Mutating a nanobody against a HIT domain-containing protein

Our target is a HIT domain-containing protein from Alphaproteobacteria: MRAELDQRLAADSIHVAWLEPDIEVRLMDDQRFVWVLLIPLGADYVEPHDLPDITFRKLFDHARSLSAKLKQQTAADKINMAVLGNHVSQLHLHLIMRHAKDVAWPEPVWGKGQPIKMGDEDIIAARKLVQTALN

Our starting nanobody is: QVQLVESGGGLVQAGGSLRLSCAASGSISSIILMGWYRQAPGKQRELVATIATDGDTNYADSVKGRFTISRDNAKNTVYLQMNSLKPEDTAVYYCRHLALDRYEFVAYWGQGTQVTVSS

Predicted structure:
């Protein structure tokens, strides 16, 4: 029994996969970045300290593994990993592949321009890239 | 960087067939989606067909059963076989590929090729 995904996260991203325990992987709909969310949905969590010990450990184990695979696939210069939540309070962990030439470098991606949305076929193809990194 | 060159357009009678080709060069290993779009005069550009690197295809409803997208990996070429052509298929056809260009998703476009279907 999974908690309901916040509609704003649902609107800005697409589903990629479910990981144990009840952690959704989503891809942000923004062609400027390879930008992934990990969202624990076993309950209505807000802060990382709200997570059960097992969920907390698995969340960060998944984040570590996925970040390594995505960095290799993208040849990124850096990974940004963050939890914010000032706009959407539902707990969601950002994993963002960063490159010295990306449009926001060296600054965080938040507040930098507007997302450039991918069409339905493009974002489905991008989703497959992230799914490959999970295997 | 990816460069796309289309060929195979032309004038054909209704009911006829054409085969469009799109040759890709440059950073072709970065391409994750290949496809065709078209734009008739005064209309918005619309998706015709796509093929992903895993072979999955997608078609606009208006062309299903008549058009077939395929690829030749040895030649880095994507084809659109257009059968049972109708005057409504008249448009400029664009090859378009999506690539992961190191850190961002980038769409690359060909120059377009005219297809005219006479009744």
């Amino acid at each position: 029994m999974r908690a309901e995904l916040d509609q704003r996260l649902a609107a800005d991203s697409i589903h990629v996969a479910w990981l144990e325990p009840d952690i959704e992987v989503r891809l942000m709909d923004d062609q400027r970045f390879v930008w992934v969310l990990l969202i624990p949905l076993g309950a209505d969590y807000v802060e990382p300290h709200d997570l059960p010990d097992i969920t907390f450990r698995k969340l960060f184990d998944h984040a570590r593994s996925l970040s390594a695979k995505l960095k290799q696939q993208t040849a990124a210069d850096k990974i940004n990993m963050a939890v914010l939540g000032n706009h959407v309070s539902q707990l969601h962990l950002h994993l963002i592949m960063r490159h010295a030439k990306d449009v926001a470098w060296p600054e965080p991606v938040w507040g930098k321009g507007q997302p450039i949305k991918m069409g339905d076929e493009d974002i489905i193809a991008a989703r497959k890239l992230v799914q490959t990194a999970l295997n | 960087q990816v460069q796309l060159v289309e060929s195979g357009g032309g004038l054909v009678q209704a009911g006829g067939s054409l085969r469009l080709s799109c040759a890709a060069s440059g950073s072709i290993s970065s391409i994750i989606l290949m496809g065709w779009y078209r734009q008739a005069p005064g209309k918005q550009r619309e998706l015709v067909a796509t093929i992903a690197t895993d072979g999955d295809t997608n078609y606009a409803d208006s062309v299903k059963g008549r058009f077939t997208i395929s690829r030749d990996n040895a030649k880095n070429t994507v084809y659109l076989q257009m059968n049972s052509l109708k005057p409504e298929d008249t448009a400029v056809y664009y090859c378009r590929h999506l690539a992961l260009d190191r850190y961002e998703f980038v769409a690359y476009w060909g120059q377009g090729t005219q297809v005219t279907v006479s009744s």

The site centers on a target helix carrying Glu121, Asp122 and Lys128 beside the nonpolar Ile124, Ala125, Ala126 and Leu129. Around it lie the target's Gln31 to Val34, Thr74, Met118 and a loop from His99 to Asp102. Numbering is sequential along each chain, with no antibody scheme. Every structure and outcome here comes from a prediction model, and nothing is measured.

We begin with Ala52Phe and Thr53Ser in the nanobody's CDR2, and Arg102Ser in CDR3. Ala52 grazes target Lys128, Thr53 has no steady contact, and Arg102 brushes target Thr74, Ala75 and His99. The mutant ranks better and becomes our working design. Phe52 lies against target Ile124, Ala125 and Lys128, and the nanobody's Thr50 gains a hydrogen bond to target Glu121. Covering more helix plausibly helps, though we cannot separate the three mutations.

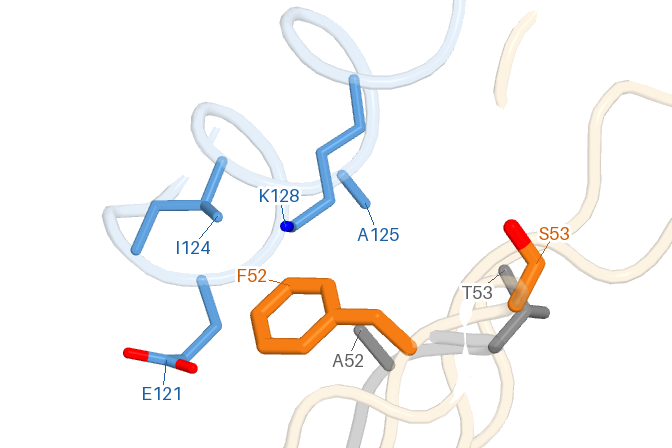
Ala52Phe and Thr53Ser near target Ile124, Ala125 and Lys128, with old side chains gray, new ones orange and target residues blue. In every panel, a dashed line is a polar contact in that particular model; a bond that most other predictions lack is treated as absent in the text.

Next come Leu33Phe, Phe52Leu and Phe105Leu. Leu33, in CDR1, touches target Glu121 and Ala125, while Phe52 covers the helix. Phe105, in CDR3, nestles among target Gln31, Val34, Met118, Ala126 and Leu129, with a backbone hydrogen bond to Gln31. This mutant ranks far worse. The model cannot place it confidently, so no contacts tell us which mutation is responsible.

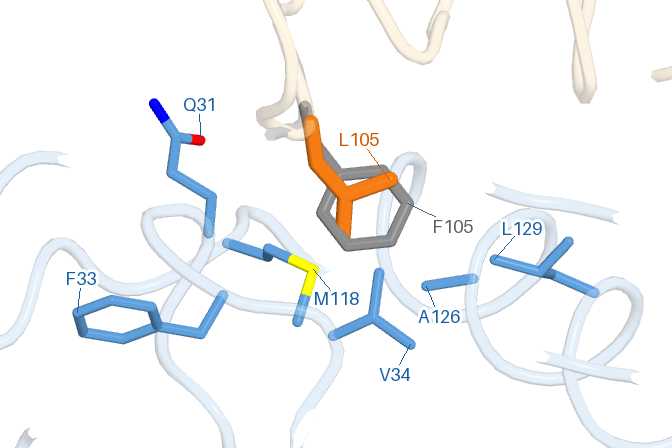
Phe105Leu with target Val34, Met118 and Leu129.

Asp54Gln changes a CDR2 residue that rests against target Lys128 and forms a salt bridge with it. The mutation is predicted to impair binding. Gln54 still touches the lysine, but a neutral amide cannot form the bridge, suggesting that the charge matters. The nanobody's Leu100 also loses target Leu129.

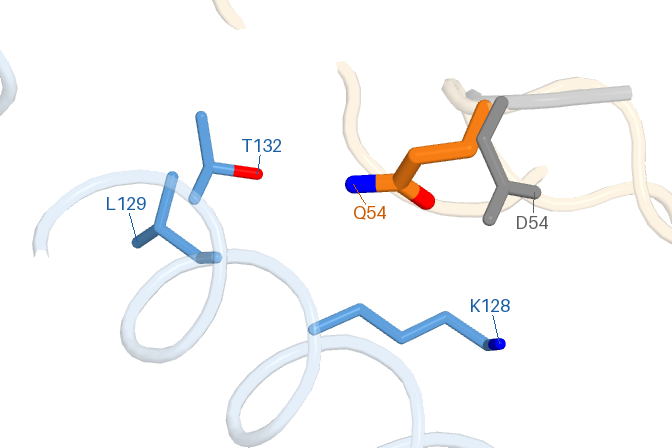
Asp54Gln with target Lys128 and Leu129.

Now consider Leu100Ile in CDR3, where the leucine touches target Thr74 and Leu129. It is predicted to be neutral, and we keep leucine. Isoleucine retains both contacts and adds target Val34, while the nanobody's Ser102 gains hydrogen bonds to Thr74. Either hydrophobic shape seems to fit, and extra contacts need not raise the ranking.

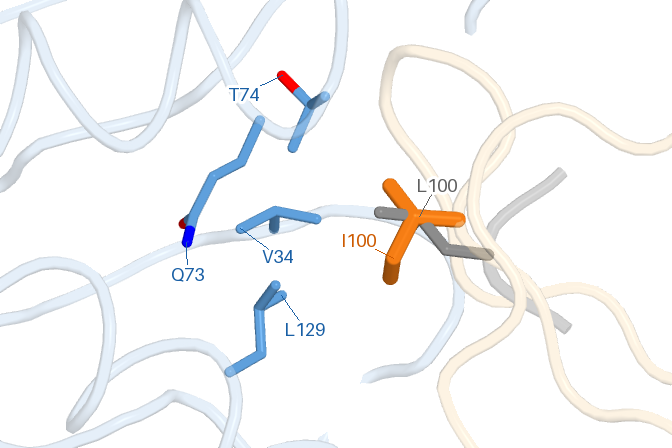
Leu100Ile with target Val34, Thr74 and Leu129.

What about Phe105Leu alone, replacing the ring held between target Val34, Met118, Ala126 and Leu129? By the model, this mutant is far less likely to bind, and it has no reliable placement. Leucine is hydrophobic too, so the pocket probably needs the ring's size or flatness. This mutation could by itself account for the fall of the triple mutant that contains it.

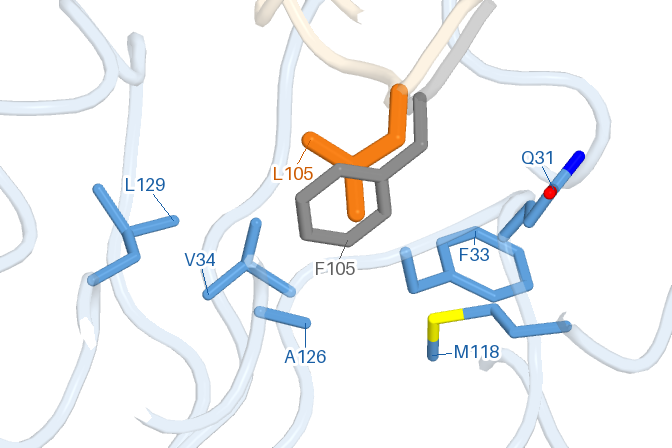
Phe105Leu with target Gln31, Val34, Met118 and Ala126.

Asn58His and Leu100Asn come together. Asn58, in CDR2, hydrogen-bonds to target Glu121, and Leu100 sits against target Thr74 and Leu129. The pair ranks lower. His58 keeps the hydrogen bond, but Asn100 loses Thr74, and the nanobody's Leu33 loses target Ala125. A polar amide on a largely nonpolar patch is a plausible cost, although histidine may contribute.

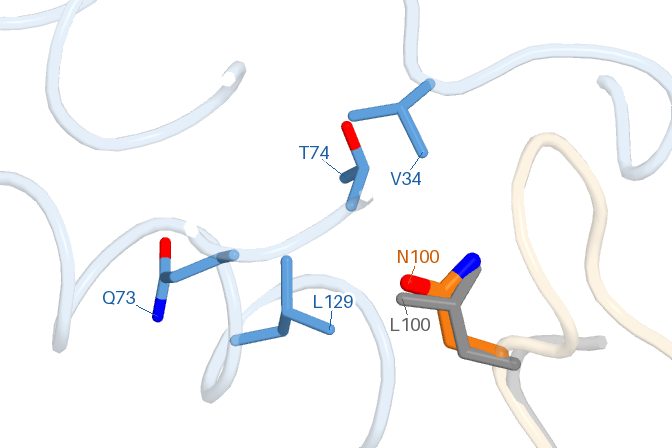
Leu100Asn with target Thr74 and Leu129.

Then we have Asn58Asp with Tyr103Lys. Asn58 bonds to target Glu121, while Tyr103, in CDR3, lies on target His99, Lys101 and Asp102 and hydrogen-bonds to the Lys101 backbone. The combination is predicted to be deleterious. Asp58 puts negative charge beside Glu121, Lys103 stays on the loop without the hydrogen bond, and Leu33 again loses target Ala125. Repulsion and lost contacts may both matter.

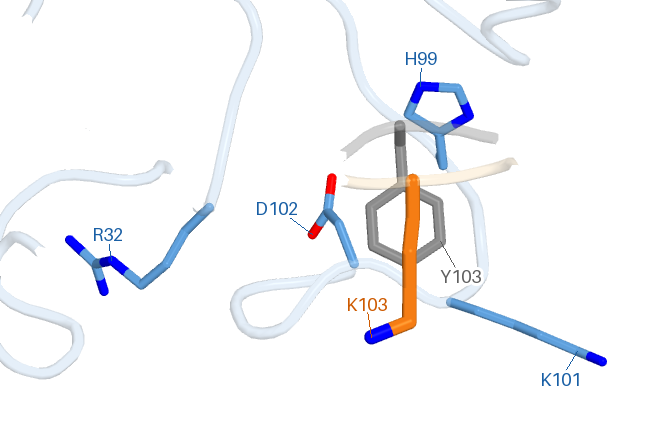
Tyr103Lys with target His99, Lys101 and Asp102.

Thr50Phe and Asp56Pro both lie in CDR2, where Thr50 hydrogen-bonds to target Glu121 and Asp56 forms a salt bridge with target Lys128. This mutant ranks far lower, and the model finds no convincing complex. Neither new side chain can supply the old polar interaction, and the ring might crowd the interface or proline distort the loop.

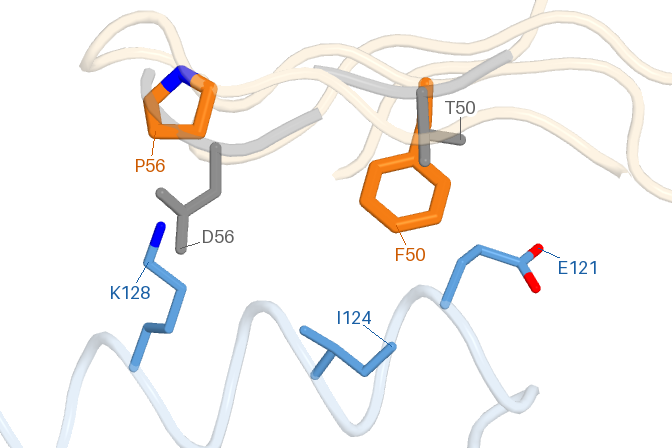
Thr50Phe and Asp56Pro with target Glu121 and Lys128.

Take Ile32Leu, Phe52Ile and Leu100Arg. Ile32, in CDR1, touches target Ala125, Phe52 spans target Ile124, Ala125 and Lys128, and Leu100 meets target Thr74 and Leu129. Together the mutations are predicted to impair binding severely. Leu32 only skims the helix, Ile52 misses Ile124, and Arg100 gives up Leu129. Thinner hydrophobic packing across these positions is the likely reason.

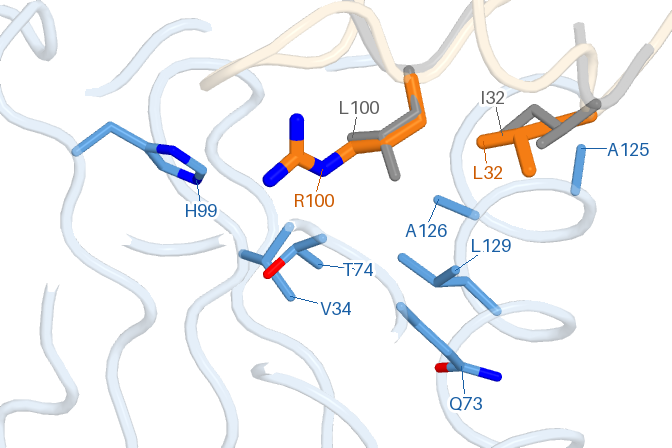
Leu100Arg and Ile32Leu with target Thr74, Ala125 and Leu129.

Phe105Gly removes the side chain that sits among target Gln31, Val34, Met118, Ala126 and Leu129. The mutant ranks far worse than the working design, and the model cannot settle on where it sits. Glycine would leave the pocket empty and might loosen the backbone. Together with the leucine result, this suggests that the ring anchors the interface.

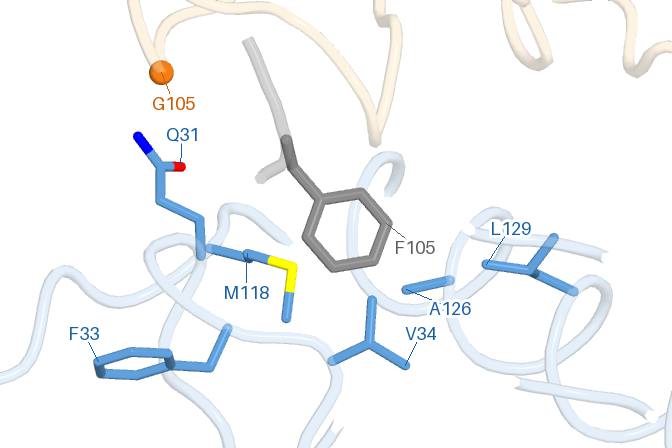
Phe105Gly, laid onto the working design's pose, with target Val34, Met118, Ala126 and Leu129.

Glu104Gly removes a CDR3 side chain that leans on target Arg32. By the model, this mutant is far more likely to bind, and it becomes the working design. Gly104 only brushes target Gln31, Arg32 and Phe33. The nanobody's Ser102 now meets target His99, while Tyr103 lets go of target His99 and Asp102. These contacts do not explain so large a gain. Perhaps glycine's small size or flexible backbone lets the loop settle around neighboring Phe105.

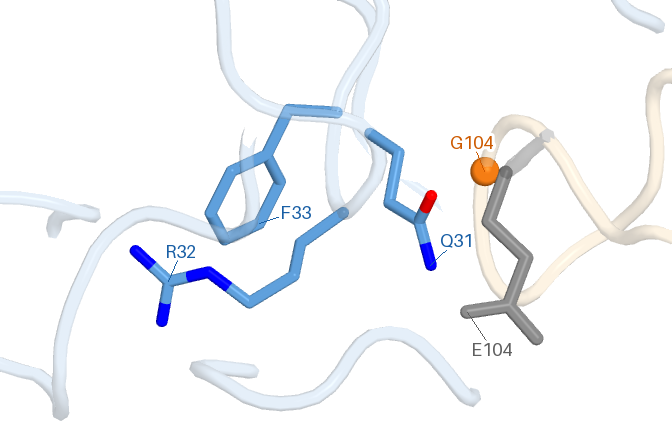
Glu104Gly with target Gln31, Arg32 and Phe33.

We turn to Asn58Arg and Ala99Leu. Asn58 has its hydrogen bond to target Glu121, and Ala99, in CDR3, makes no lasting contact. The pair is predicted to improve binding, and both mutations join the working design. Arg58 forms a salt bridge with Glu121 and lies against both it and target Ile124, while Leu99 still has no steady partner. Charge pairing is the likelier explanation, though an indirect effect of leucine remains possible.

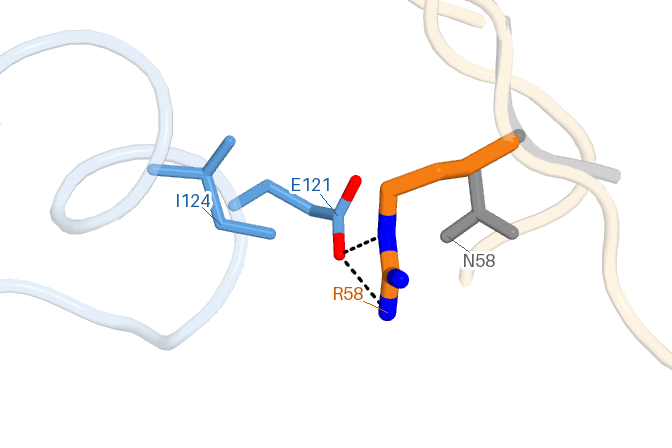
Asn58Arg with target Glu121 and Ile124.

Another mutant combines Arg58Asp, Leu98Met and Asp101Gly. Arg58 bridges to target Glu121, and in CDR3, Leu98 rests on target Asp122 while Asp101 grazes target His99. It ranks far lower. Met98 keeps its contact and Gly101 remains peripheral, but Asp58 faces Glu121 with a like charge and no longer reaches target Ile124. Turning attraction into repulsion is a likely cost, consistent with the earlier mutant carrying Asp58, although neither tests it alone.

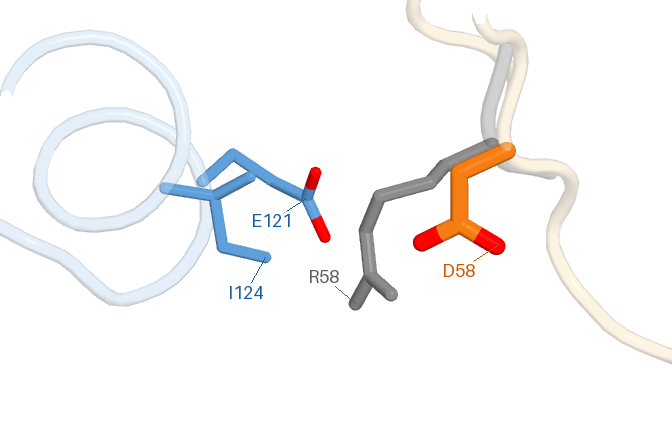
Arg58Asp with target Glu121 and Ile124.

Now we pair Ile32Tyr with Arg58Val. Ile32 sits on target Ala125, and Arg58 engages target Glu121 and Ile124. The model predicts a strongly deleterious effect. Tyr32 shifts to target Leu129, which the nanobody's Leu100 leaves for target Val34. Val58 makes no steady contact, and the nanobody's Thr50 loses its hydrogen bond. Both the missing bonds to Glu121 and crowding by tyrosine could be responsible.

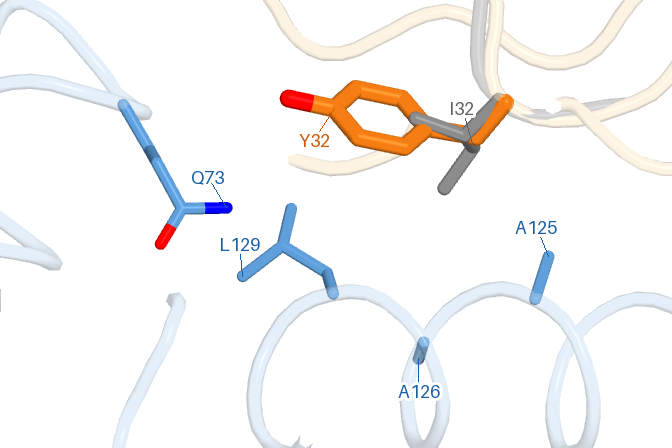
Ile32Tyr with target Ala125, Ala126 and Leu129.

Leu98Ile and Tyr103Phe alter two CDR3 residues that touch target Asp122 and Lys101, respectively. This mutant ranks worse. Each new side chain keeps the same partner, so the contacts leave the drop unexplained. Isoleucine's branching near the backbone, or the missing tyrosine hydroxyl, might affect the loop's shape.

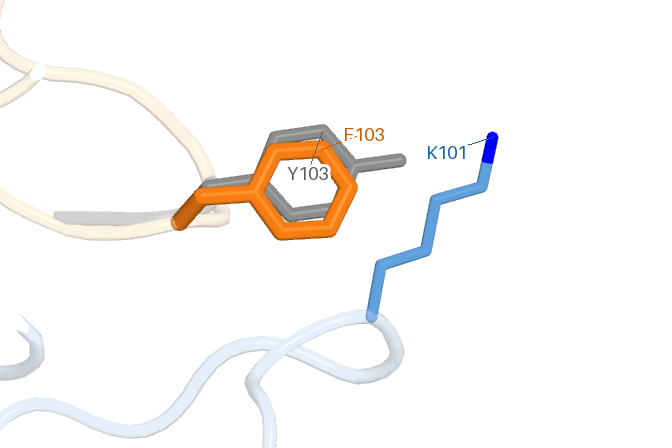
Tyr103Phe with target Lys101.

Arg96Lys changes the CDR3 residue that forms a salt bridge with target Asp122. The ranking is about the same, and arginine stays. Lysine makes the same bridge, which suggests that either positive side chain can serve here.

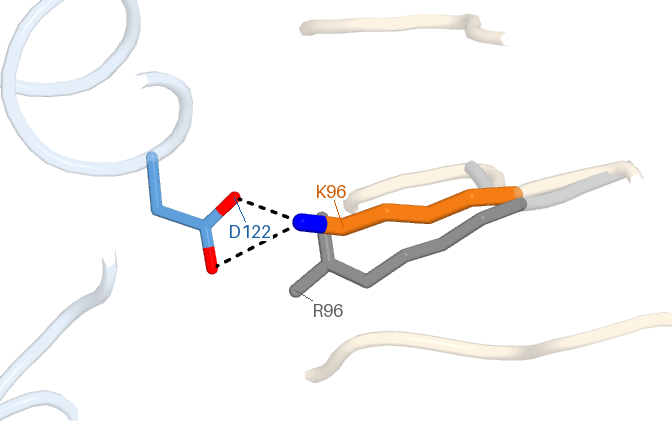
Arg96Lys with target Asp122.

Consider Ile32Leu with Phe52Trp. Ile32 touches target Ala125, and Phe52 covers target Ile124, Ala125 and Lys128. The combination is predicted to be neutral, so the working design stands. Trp52 keeps those contacts and adds target Glu121, hydrogen-bonding to its backbone. Meanwhile, the nanobody's Leu32 only skims Ala125, Thr50 loses its hydrogen bond, and Arg58 loses its packing against the helix. Gains and losses may cancel, and position 52 appears to have room for a larger ring.

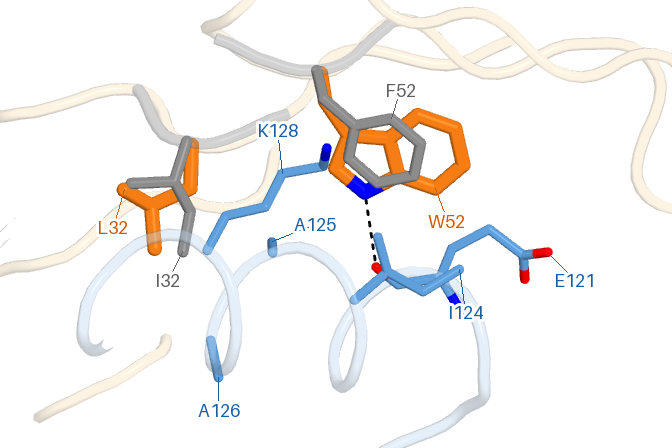
Phe52Trp and Ile32Leu with target Glu121, Ile124, Ala125 and Lys128.

Ser102Ala and Gly104Phe take us back to CDR3, where Ser102 lies against target His99 and Lys101, and Gly104 brushes target Gln31 and Arg32. By the model, this mutant is far less likely to bind. Ala102 makes only glancing contacts, Phe104 leans on Arg32, and the nanobody's Tyr103 regains its original contacts with the target loop. That resembles the arrangement with Glu104, hinting that a sizable side chain there holds CDR3 in a less favorable position, though losing serine may also count.

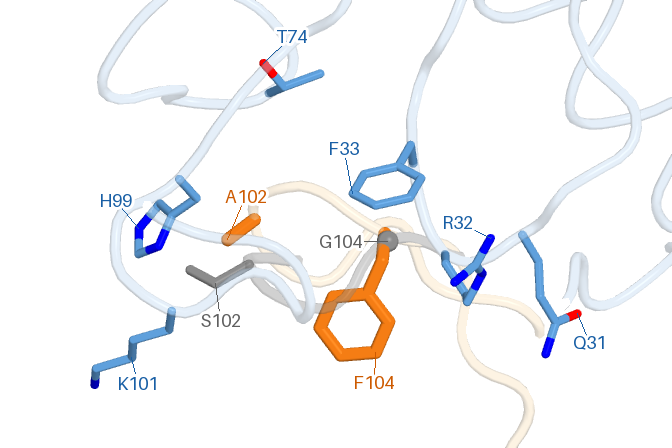
Ser102Ala and Gly104Phe with target Arg32, Thr74, His99 and Lys101.

The best design overall carries Ala52Phe, Thr53Ser, Asn58Arg, Ala99Leu, Arg102Ser and Glu104Gly. It ranks far better than the start, and the model is confident of its interface. Its sequence is: QVQLVESGGGLVQAGGSLRLSCAASGSISSIILMGWYRQAPGKQRELVATIFSDGDTRYADSVKGRFTISRDNAKNTVYLQMNSLKPEDTAVYYCRHLLLDSYGFVAYWGQGTQVTVSS

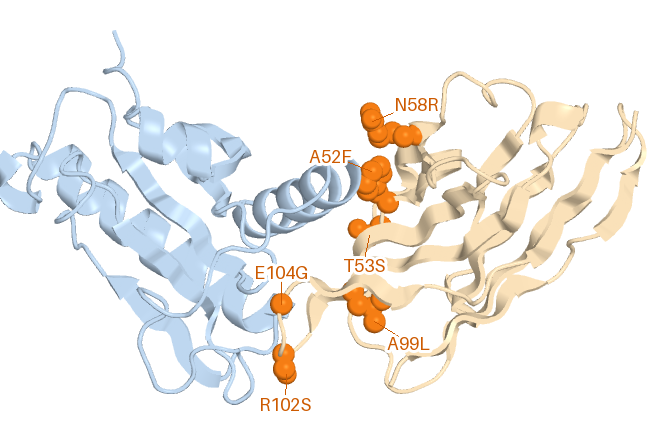
The whole final complex, with the target pale blue, the nanobody pale orange and the side chains that differ from the start as orange spheres.

So what does this target want from a binder? The predictions favor phenylalanine at nanobody position 105, filling the pocket formed by target Val34, Met118, Ala126 and Leu129, with glycine beside it at 104. They also favor nonpolar cover along the helix: an aromatic ring at 52, leucine or isoleucine at 100, and the retained Ile32, Leu33 and Leu98, although most of these positions are tested only in combinations. Around that core, the preferred design gives the helix's charged residues opposite partners. The nanobody's Asp54 and Asp56 meet target Lys128, arginine or lysine at 96 meets target Asp122, and Arg58 meets target Glu121, alongside a hydrogen bond from Thr50.

The predictions argue most directly against shrinking Phe105, neutralizing Asp54 or restoring glutamate at 104. Less directly, the combined mutants warn against a bulky ring at 104, an acid or valine at 58, a polar or charged residue at 100, an aliphatic replacement for the ring at 52, and giving up Thr50 and Asp56 together.